Mutations in a helical minibinder modelled against bacteriohemerythrin

The starting design is an 85-residue minibinder that lays two helices across the largely helical surface of a gammaproteobacterial bacteriohemerythrin.

Starting design: SLGELVGEAWAFLARAPIEAFRAFSEAFREGPDDLERIGAAAQRYKEVMRAFDELLSFLEKLADSMDPEQIRELEDWWAELKRRN

Target: MEDGEKKDYIDAILEELISCTVWHFRHEERLMLKYAYDGYSEHRKEHEELIESIKALQQERKKEGISVTQDDIEFLEHWLTGHILGADMDLGAYLSEVM

A model of the two together, with the target as the first chain:
Amino acid sequence: MEDGEKKDYIDAILEELISCTVWHFRHEERLMLKYAYDGYSEHRKEHEELIESIKALQQERKKEGISVTQDDIEFLEHWLTGHILGADMDLGAYLSEVM
Amino acid sequence: SLGELVGEAWAFLARAPIEAFRAFSEAFREGPDDLERIGAAAQRYKEVMRAFDELLSFLEKLADSMDPEQIRELEDWWAELKRRN
Repeated sequence: MEDGEKKDYIDAILEELISCTVWHFRHEERLMLKYAYDGYSEHRKEHEELIESIKALQQERKKEGISVTQDDIEFLEHWLTGHILGADMDLGAYLSEVM
Repeated sequence: SLGELVGEAWAFLARAPIEAFRAFSEAFREGPDDLERIGAAAQRYKEVMRAFDELLSFLEKLADSMDPEQIRELEDWWAELKRRN
């Protein structure tokens, strides 16, 4: 596989990871609405902040003509870890009380 | 109770996406040209997220119905999932 094709392949892989993550976010948001979670707006805001950060990151790499970097991936890893251990655990605790 | 099962399942499965994404990050760091390894790690993350979404859908359905047989089926499914991971 040529170098340009390797970059396209990695970019496609990252897009797949982002897409399944966003799908999961929307699923959580629907449950938050169904069960009247009063943390909905703050939790959804975290989801939108990640999506905006990813778009900005992709635009910068496109301008530089390069693929995602290791620092980009580590940023996403740390963000996801913090979101899950914080906002998602709060949601899980709430759902365990109302479901 | 269903609430206890929901809490236990949520805590277990929420940690799995962290571990799966970290494995992807490590695969990328250790061999950025190892596309097979990177792709496999990415596929694992996608499978973990799908499993979490499937659990959420099943718990929602169970909460709507409160059927004891369905609760037992969920418990069996949960036990099987833990054995695989």

Binder helix 1 sets V6, W10, I18, F21, F24 and F28 against mostly nonpolar target side chains, while R22, S25 and R29 meet the target's acidic E74 and E77. Helix 2 runs from L35, near the target's N terminus, past target C20 and H24 to salt bridges with target R30 and K34. Nothing here was measured: the structures are predictions, and each effect is judged by how a model scores the interface. Mutations are always in the binder, and each mutant is built on and compared with the best design so far, the incumbent.

S25R replaces a helix 1 serine that hydrogen bonds to target E77. The mutant scores level with the starting design. The arginine forms a salt bridge to E77 and lies along target I73 and E74, but binder R29 loses its bridge to E74, so one ion pair may simply replace another.

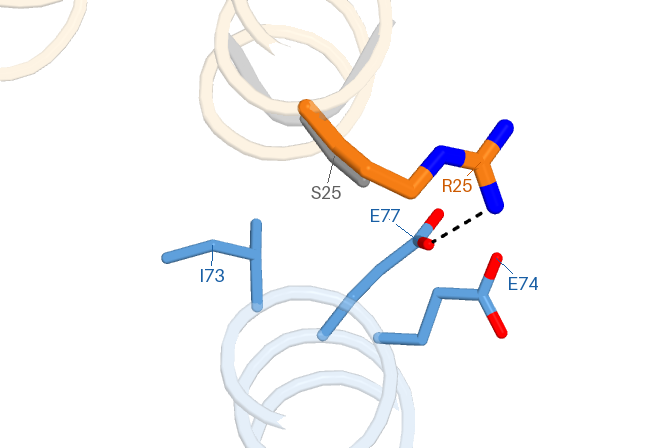
S25R beside target I73, E74 and E77, with the old side chain gray, the new one orange and target residues blue. Here and below, any dashes link polar atoms that lie close in one sampled model; the text counts only contacts that most of the models share.

L35I alters a helix 2 leucine resting on target M1, K6, Y9 and I10. The calculation shows no preference. Isoleucine reaches the same residues, suggesting that this patch accepts either nonpolar shape.

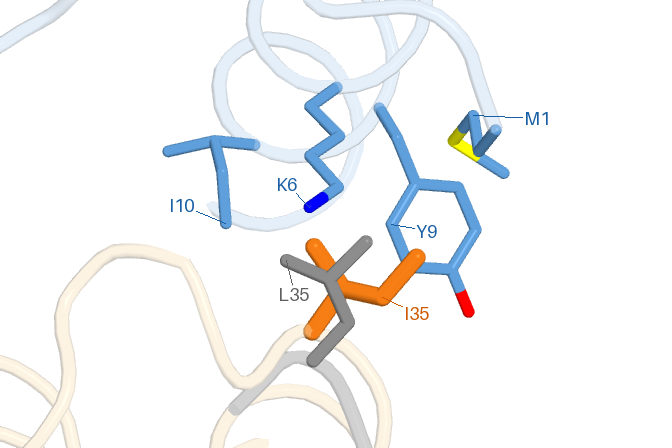
L35I with target M1, K6, Y9 and I10.

L2F/R22H/S25Y changes three helix 1 residues: L2 grazes target M99, R22 pairs with target E77, and S25 hydrogen bonds to that same glutamate. The score is essentially unchanged. F2 settles on M99, H22 hydrogen bonds to E77, and Y25 covers target I73, E74 and E77. The added packing may be offset by the lost salt bridges of binder positions 22 and 29.

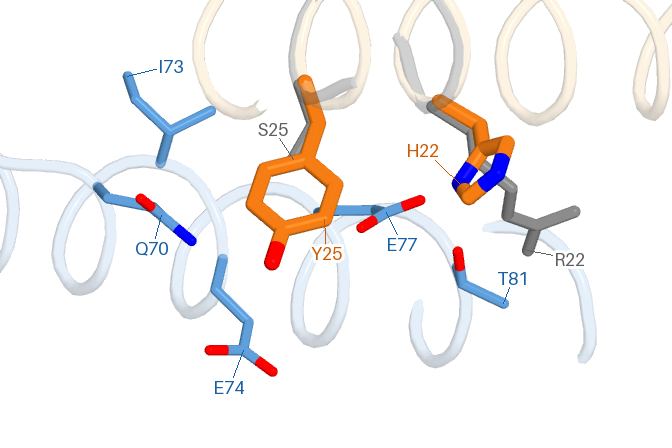
S25Y and R22H near target Q70, I73, E74, E77 and T81.

L56I acts on a helix 2 leucine in contact with target H27 and L31. The two designs tie. Isoleucine keeps both contacts, as might be expected from a side chain of equal size and similar hydrophobicity.

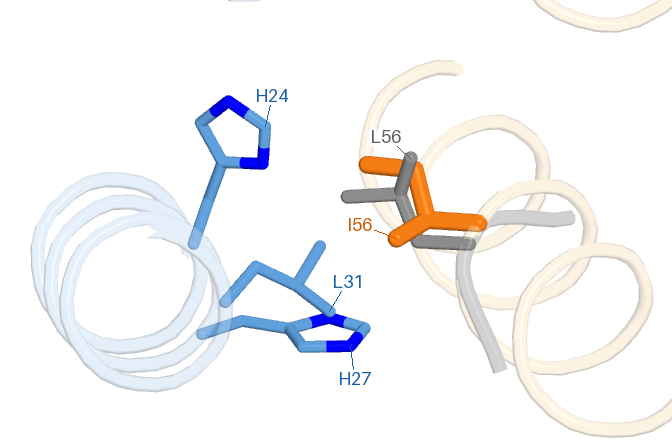
L56I with target H24, H27 and L31.

In R29A/K46R/F52M, the original residues bridge to target E74, bridge to target E16 and lie against target H24, respectively. This mutant also scores about even. R46 preserves the E16 pairing, A29 gives up the one with E74, and M52 only brushes H24. Neither loss appears costly in this combination.

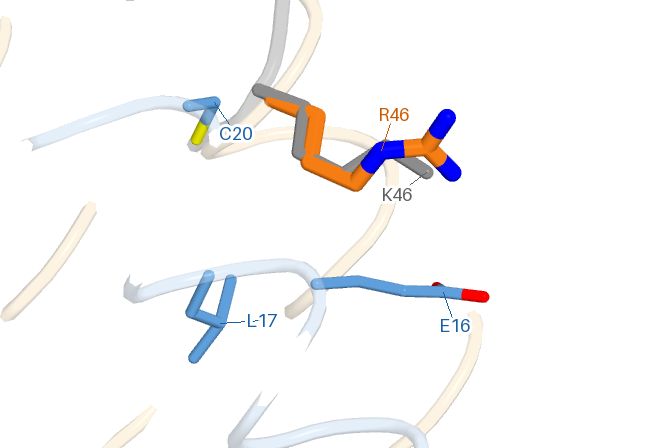
K46R with target E16, L17 and C20.

F52A on its own removes the helix 2 ring that leans on target H24. It scores above the starting design and becomes the incumbent. Alanine hardly reaches H24, but binder L56 now does, while binder L2 and W10 gain contact with target M99 and M89. Binder E60 loses its bridge to target R30. The smaller residue may let the helices settle differently, although the local contacts alone do not explain the gain.

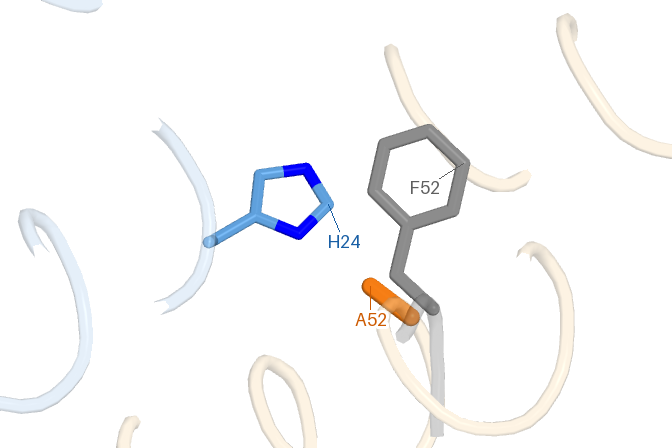
F52A beside target H24.

L56N puts an amide in place of the leucine, which now spans target H24, H27 and L31. The calculation disfavors it. Asparagine retains only L31, and binder W10 loses its hydrogen bond to the backbone of target D88. Since isoleucine was tolerated earlier, the site probably needs a sizeable nonpolar side chain.

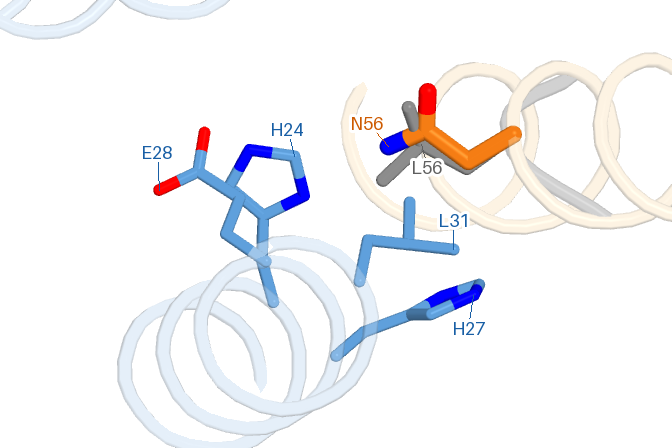
L56N with target H24, H27, E28 and L31.

A11V/S25R/S57D combines changes at A11, which has no steady partner, S25, bonded to target E77, and S57, which skims target H27. It scores alongside the incumbent. V11 finds no partner either, and D57 hydrogen bonds to H27. R25 again pairs with E77 as binder R29 releases target E74.

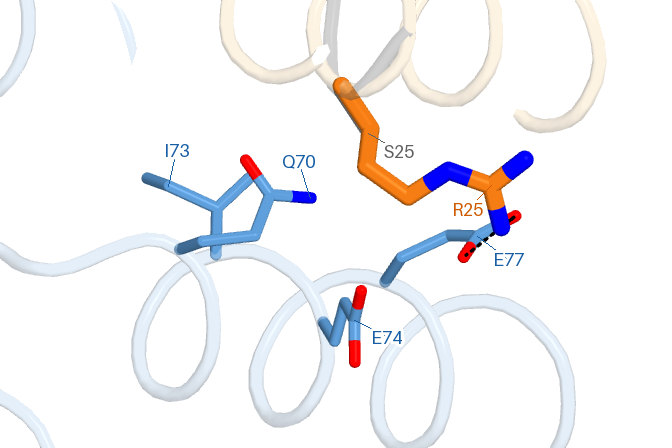
S25R with target Q70, I73, E74 and E77.

R22H/L35Y/L56T replaces the arginine paired with target E77, the leucine on the target's N-terminal patch, and the leucine over target H24, H27 and L31. By the score, the mutant is inferior. H22 hydrogen bonds to E77 and Y35 keeps the same partners, whereas T56 holds only H27. The small, polar threonine is a plausible cause given L56N, but it is not tested alone.

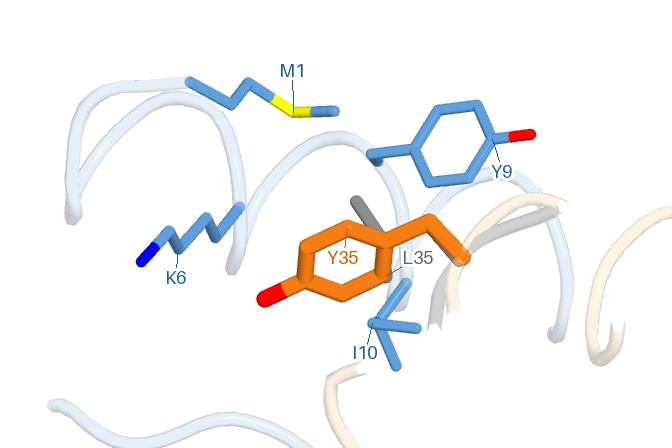
L35Y with target M1, K6, Y9 and I10.

G39A adds a methyl group in helix 2, where the glycine just reaches target I13. The score stays about where it was. Alanine makes only glancing contact with target Y9 and I13, apparently too little to matter.

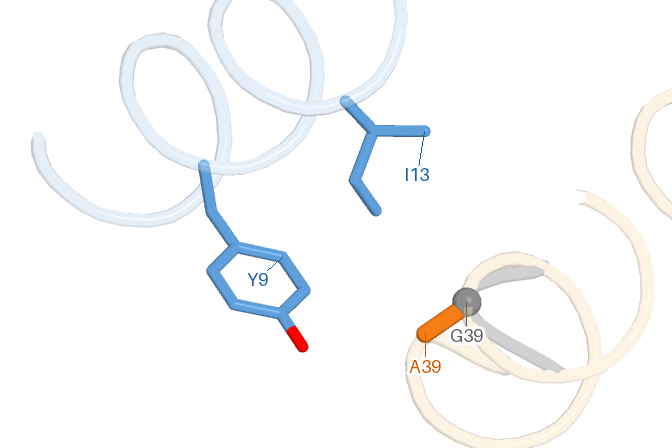
G39A near target Y9 and I13.

S25R returns alone, now on the F52A background, again replacing the serine bonded to target E77. It is neither favored nor disfavored. The arginine bridges to E77 and binder R29 lets go of target E74, the same exchange as before.

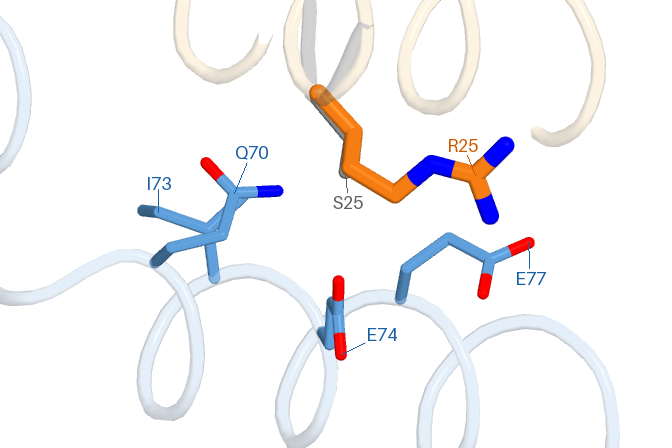
S25R among target Q70, I73, E74 and E77.

R22S/A52F/M66R shortens the residue paired with target E77, restores the ring where alanine grazes target H24, and replaces a loop methionine with no steady target contact. The mutant is superior by the score, and all three mutations are carried forward. S22 hydrogen bonds to E77, F52 regains H24, and R66 lies on target M99 while hydrogen bonding to the backbone of target V98. Binder G3 and S25 also gain hydrogen bonds to target S96 and Q70. A new anchor at the target's C terminus is a reasonable explanation, though M66R is not isolated. Evidently a design with F52 can outscore one with A52 when other positions change too.

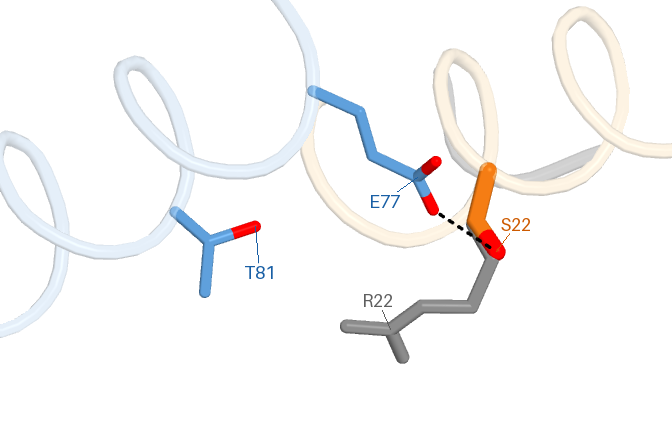
R22S with target E77 and T81.

E4V/G39Q/L59R alters two marginal residues, E4 by target S96 and G39 by target I13, along with L59 in helix 2, which touches target L31 and has a backbone hydrogen bond to target Y35. It scores below the new incumbent. V4 has no steady contact, Q39 meets I13, and R59 extends to target L95 and M99. Meanwhile, binder G3, V6 and I38 lose target S96, L95 and I10, respectively. The longer side chains may displace existing contacts, but no single mutation can be blamed.

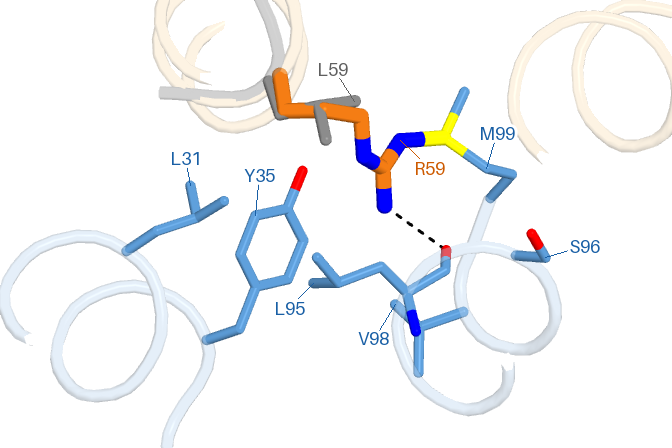
L59R with target L31, Y35, L95, S96, V98 and M99.

A11G/S25D/F28I involves helix 1, where A11 brushes target M89, S25 hydrogen bonds to target Q70 and E77, and F28 covers target I10, Q70 and I73. The calculation rates it on a par with the incumbent. G11 still brushes M89, D25 keeps the Q70 bonds but brings negative charge near target E74 and E77, and I28 makes only light contact. The contacts do not explain why these changes are tolerated.

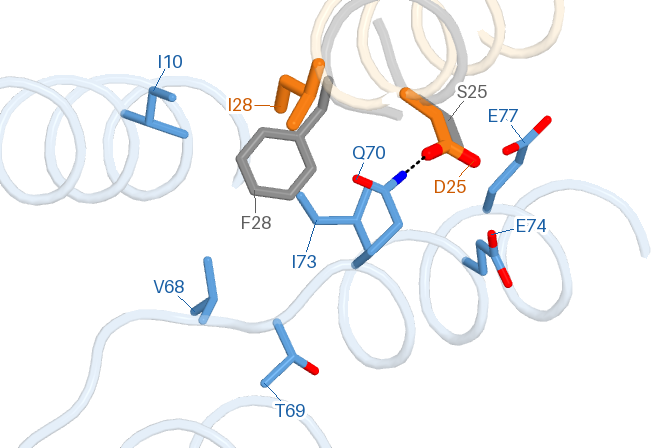
S25D and F28I with target I10, V68, T69, Q70, I73, E74 and E77.

M49L/L56P/S57D falls within helix 2: M49 rests on target C20 and H24, L56 on target H24, H27, E28 and L31, and S57 at the edge of H27. The mutant scores far below the incumbent. L49 keeps its partners, but P56 retains only L31 and D57 has no steady contact. Proline is the likeliest cause, since it removes packing and lacks the backbone NH that a helix needs, although the other mutations may contribute.

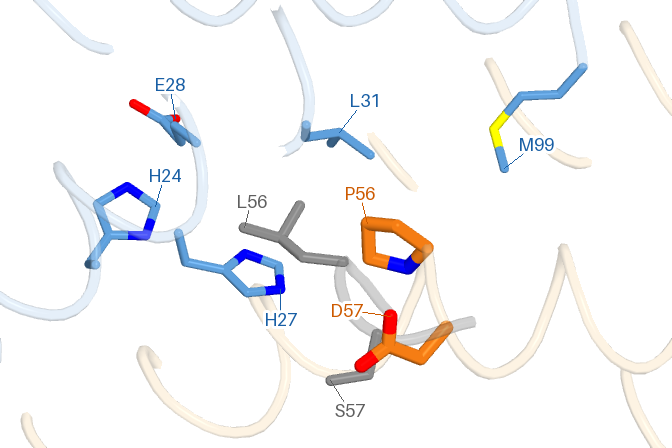
L56P and S57D with target H24, H27, E28, L31 and M99.

A63S adds a hydroxyl to a helix 2 alanine lying against target K34 and Y35. No real difference emerges in the score. The serine has no steady contact and binder D64 loses its bridge to K34, while binder L59 gains target M99 and E60 gains a backbone hydrogen bond with K34. This edge of the interface seems able to rearrange at little cost.

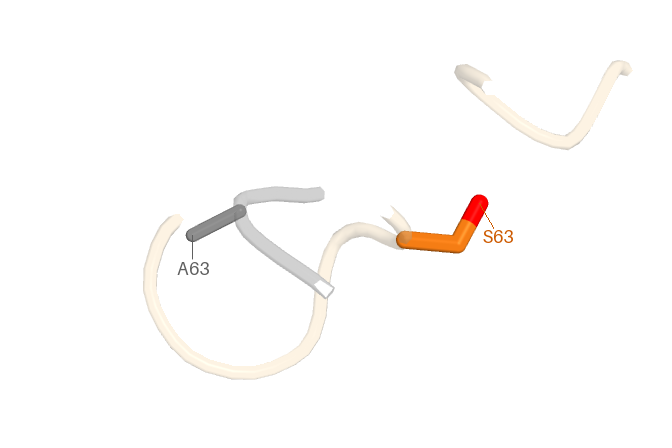
A63S, with the old binder laid onto the new pose and no target residue close enough to be drawn.

G3D/R15E/I38E introduces acids at G3, whose backbone bonds to target S96, at R15, which skims target L85 and M89, and at I38, which touches target I10. The mutant matches the incumbent. D3 keeps the backbone bond, E38 still meets I10, and E15 makes no steady contact. These positions probably lie near enough to solvent to accept a charge.

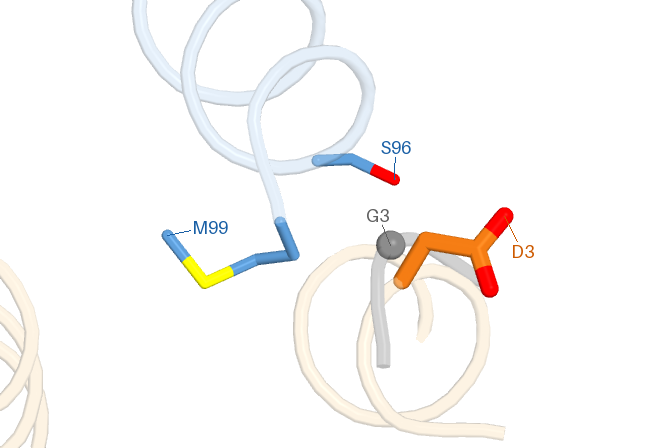
G3D with target S96 and M99.

R15K exchanges one basic residue for another at the helix 1 position bordering target L85 and M89. The calculation does not separate it from the incumbent. Lysine lies more closely against M89 without a predicted benefit, consistent with a peripheral role.

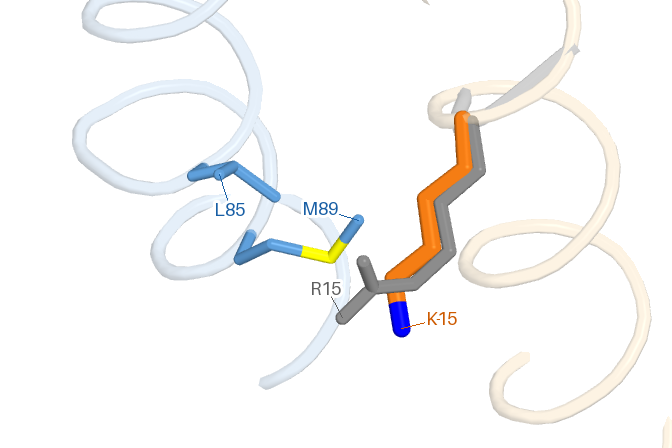
R15K with target L85 and M89.

D33L/F52I/D64E replaces a loop aspartate that grazes target K6, the ring on target H24, and the aspartate paired with target K34. It is strongly disfavored. L33 skims target I10, I52 scarcely reaches H24, and E64 keeps the salt bridge. Binder L2, G3 and S25 lose interactions with target M99, S96 and Q70. Reduced H24 contact is an insufficient explanation, because F52A reduced it too and was favored. A disturbed loop or a branched residue in the helix could shift the pose, but the cause is unresolved.

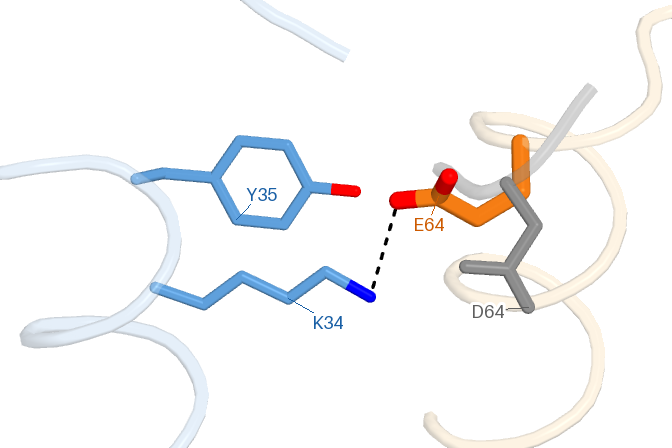
D64E with target K34 and Y35, the old binder laid onto the new pose.

The best design overall is the R22S/A52F/M66R mutant. Because position 52 has returned to phenylalanine, it differs from the start only by R22S/M66R. It scores far above the starting design, and its interface is predicted with confidence.

Final design: SLGELVGEAWAFLARAPIEAFSAFSEAFREGPDDLERIGAAAQRYKEVMRAFDELLSFLEKLADSRDPEQIRELEDWWAELKRRN

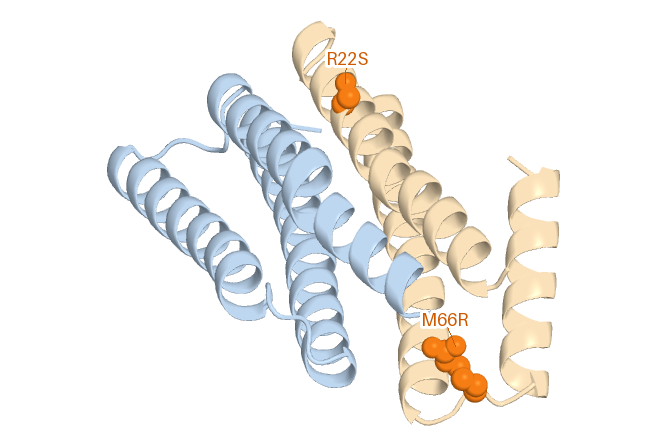
The final complex, with the target pale blue, the binder pale orange and side chains that differ from the start as orange spheres.

The predictions favor a binder that covers this target's nonpolar surface with two intact helices. In the models, binder V6 and W10 cover target L91, G92, L95 and M99, I18 covers target I84 and L85, and F21, F24 and Y45 meet target I13, L17, I73 and L80. These binder residues were never mutated, so their importance is inferred from contacts alone. The clearest tested preference is for leucine or isoleucine at binder position 56, facing target H24, H27 and L31. Serine at 22, bonded to target E77, and arginine at 66, reaching target V98 and M99, are favored as a pair. Position 52 accepts phenylalanine or alanine depending on context, and positions 15 and 25 tolerate varied side chains.

The predictions argue against asparagine at binder position 56 and, with less certainty because other mutations accompanied them, against threonine or proline there. E4V/G39Q/L59R and D33L/F52I/D64E are also best avoided as combinations. Extra contacts at the rim, including an arginine at 25 aimed at the target's acidic patch, should not be assumed to raise predicted affinity.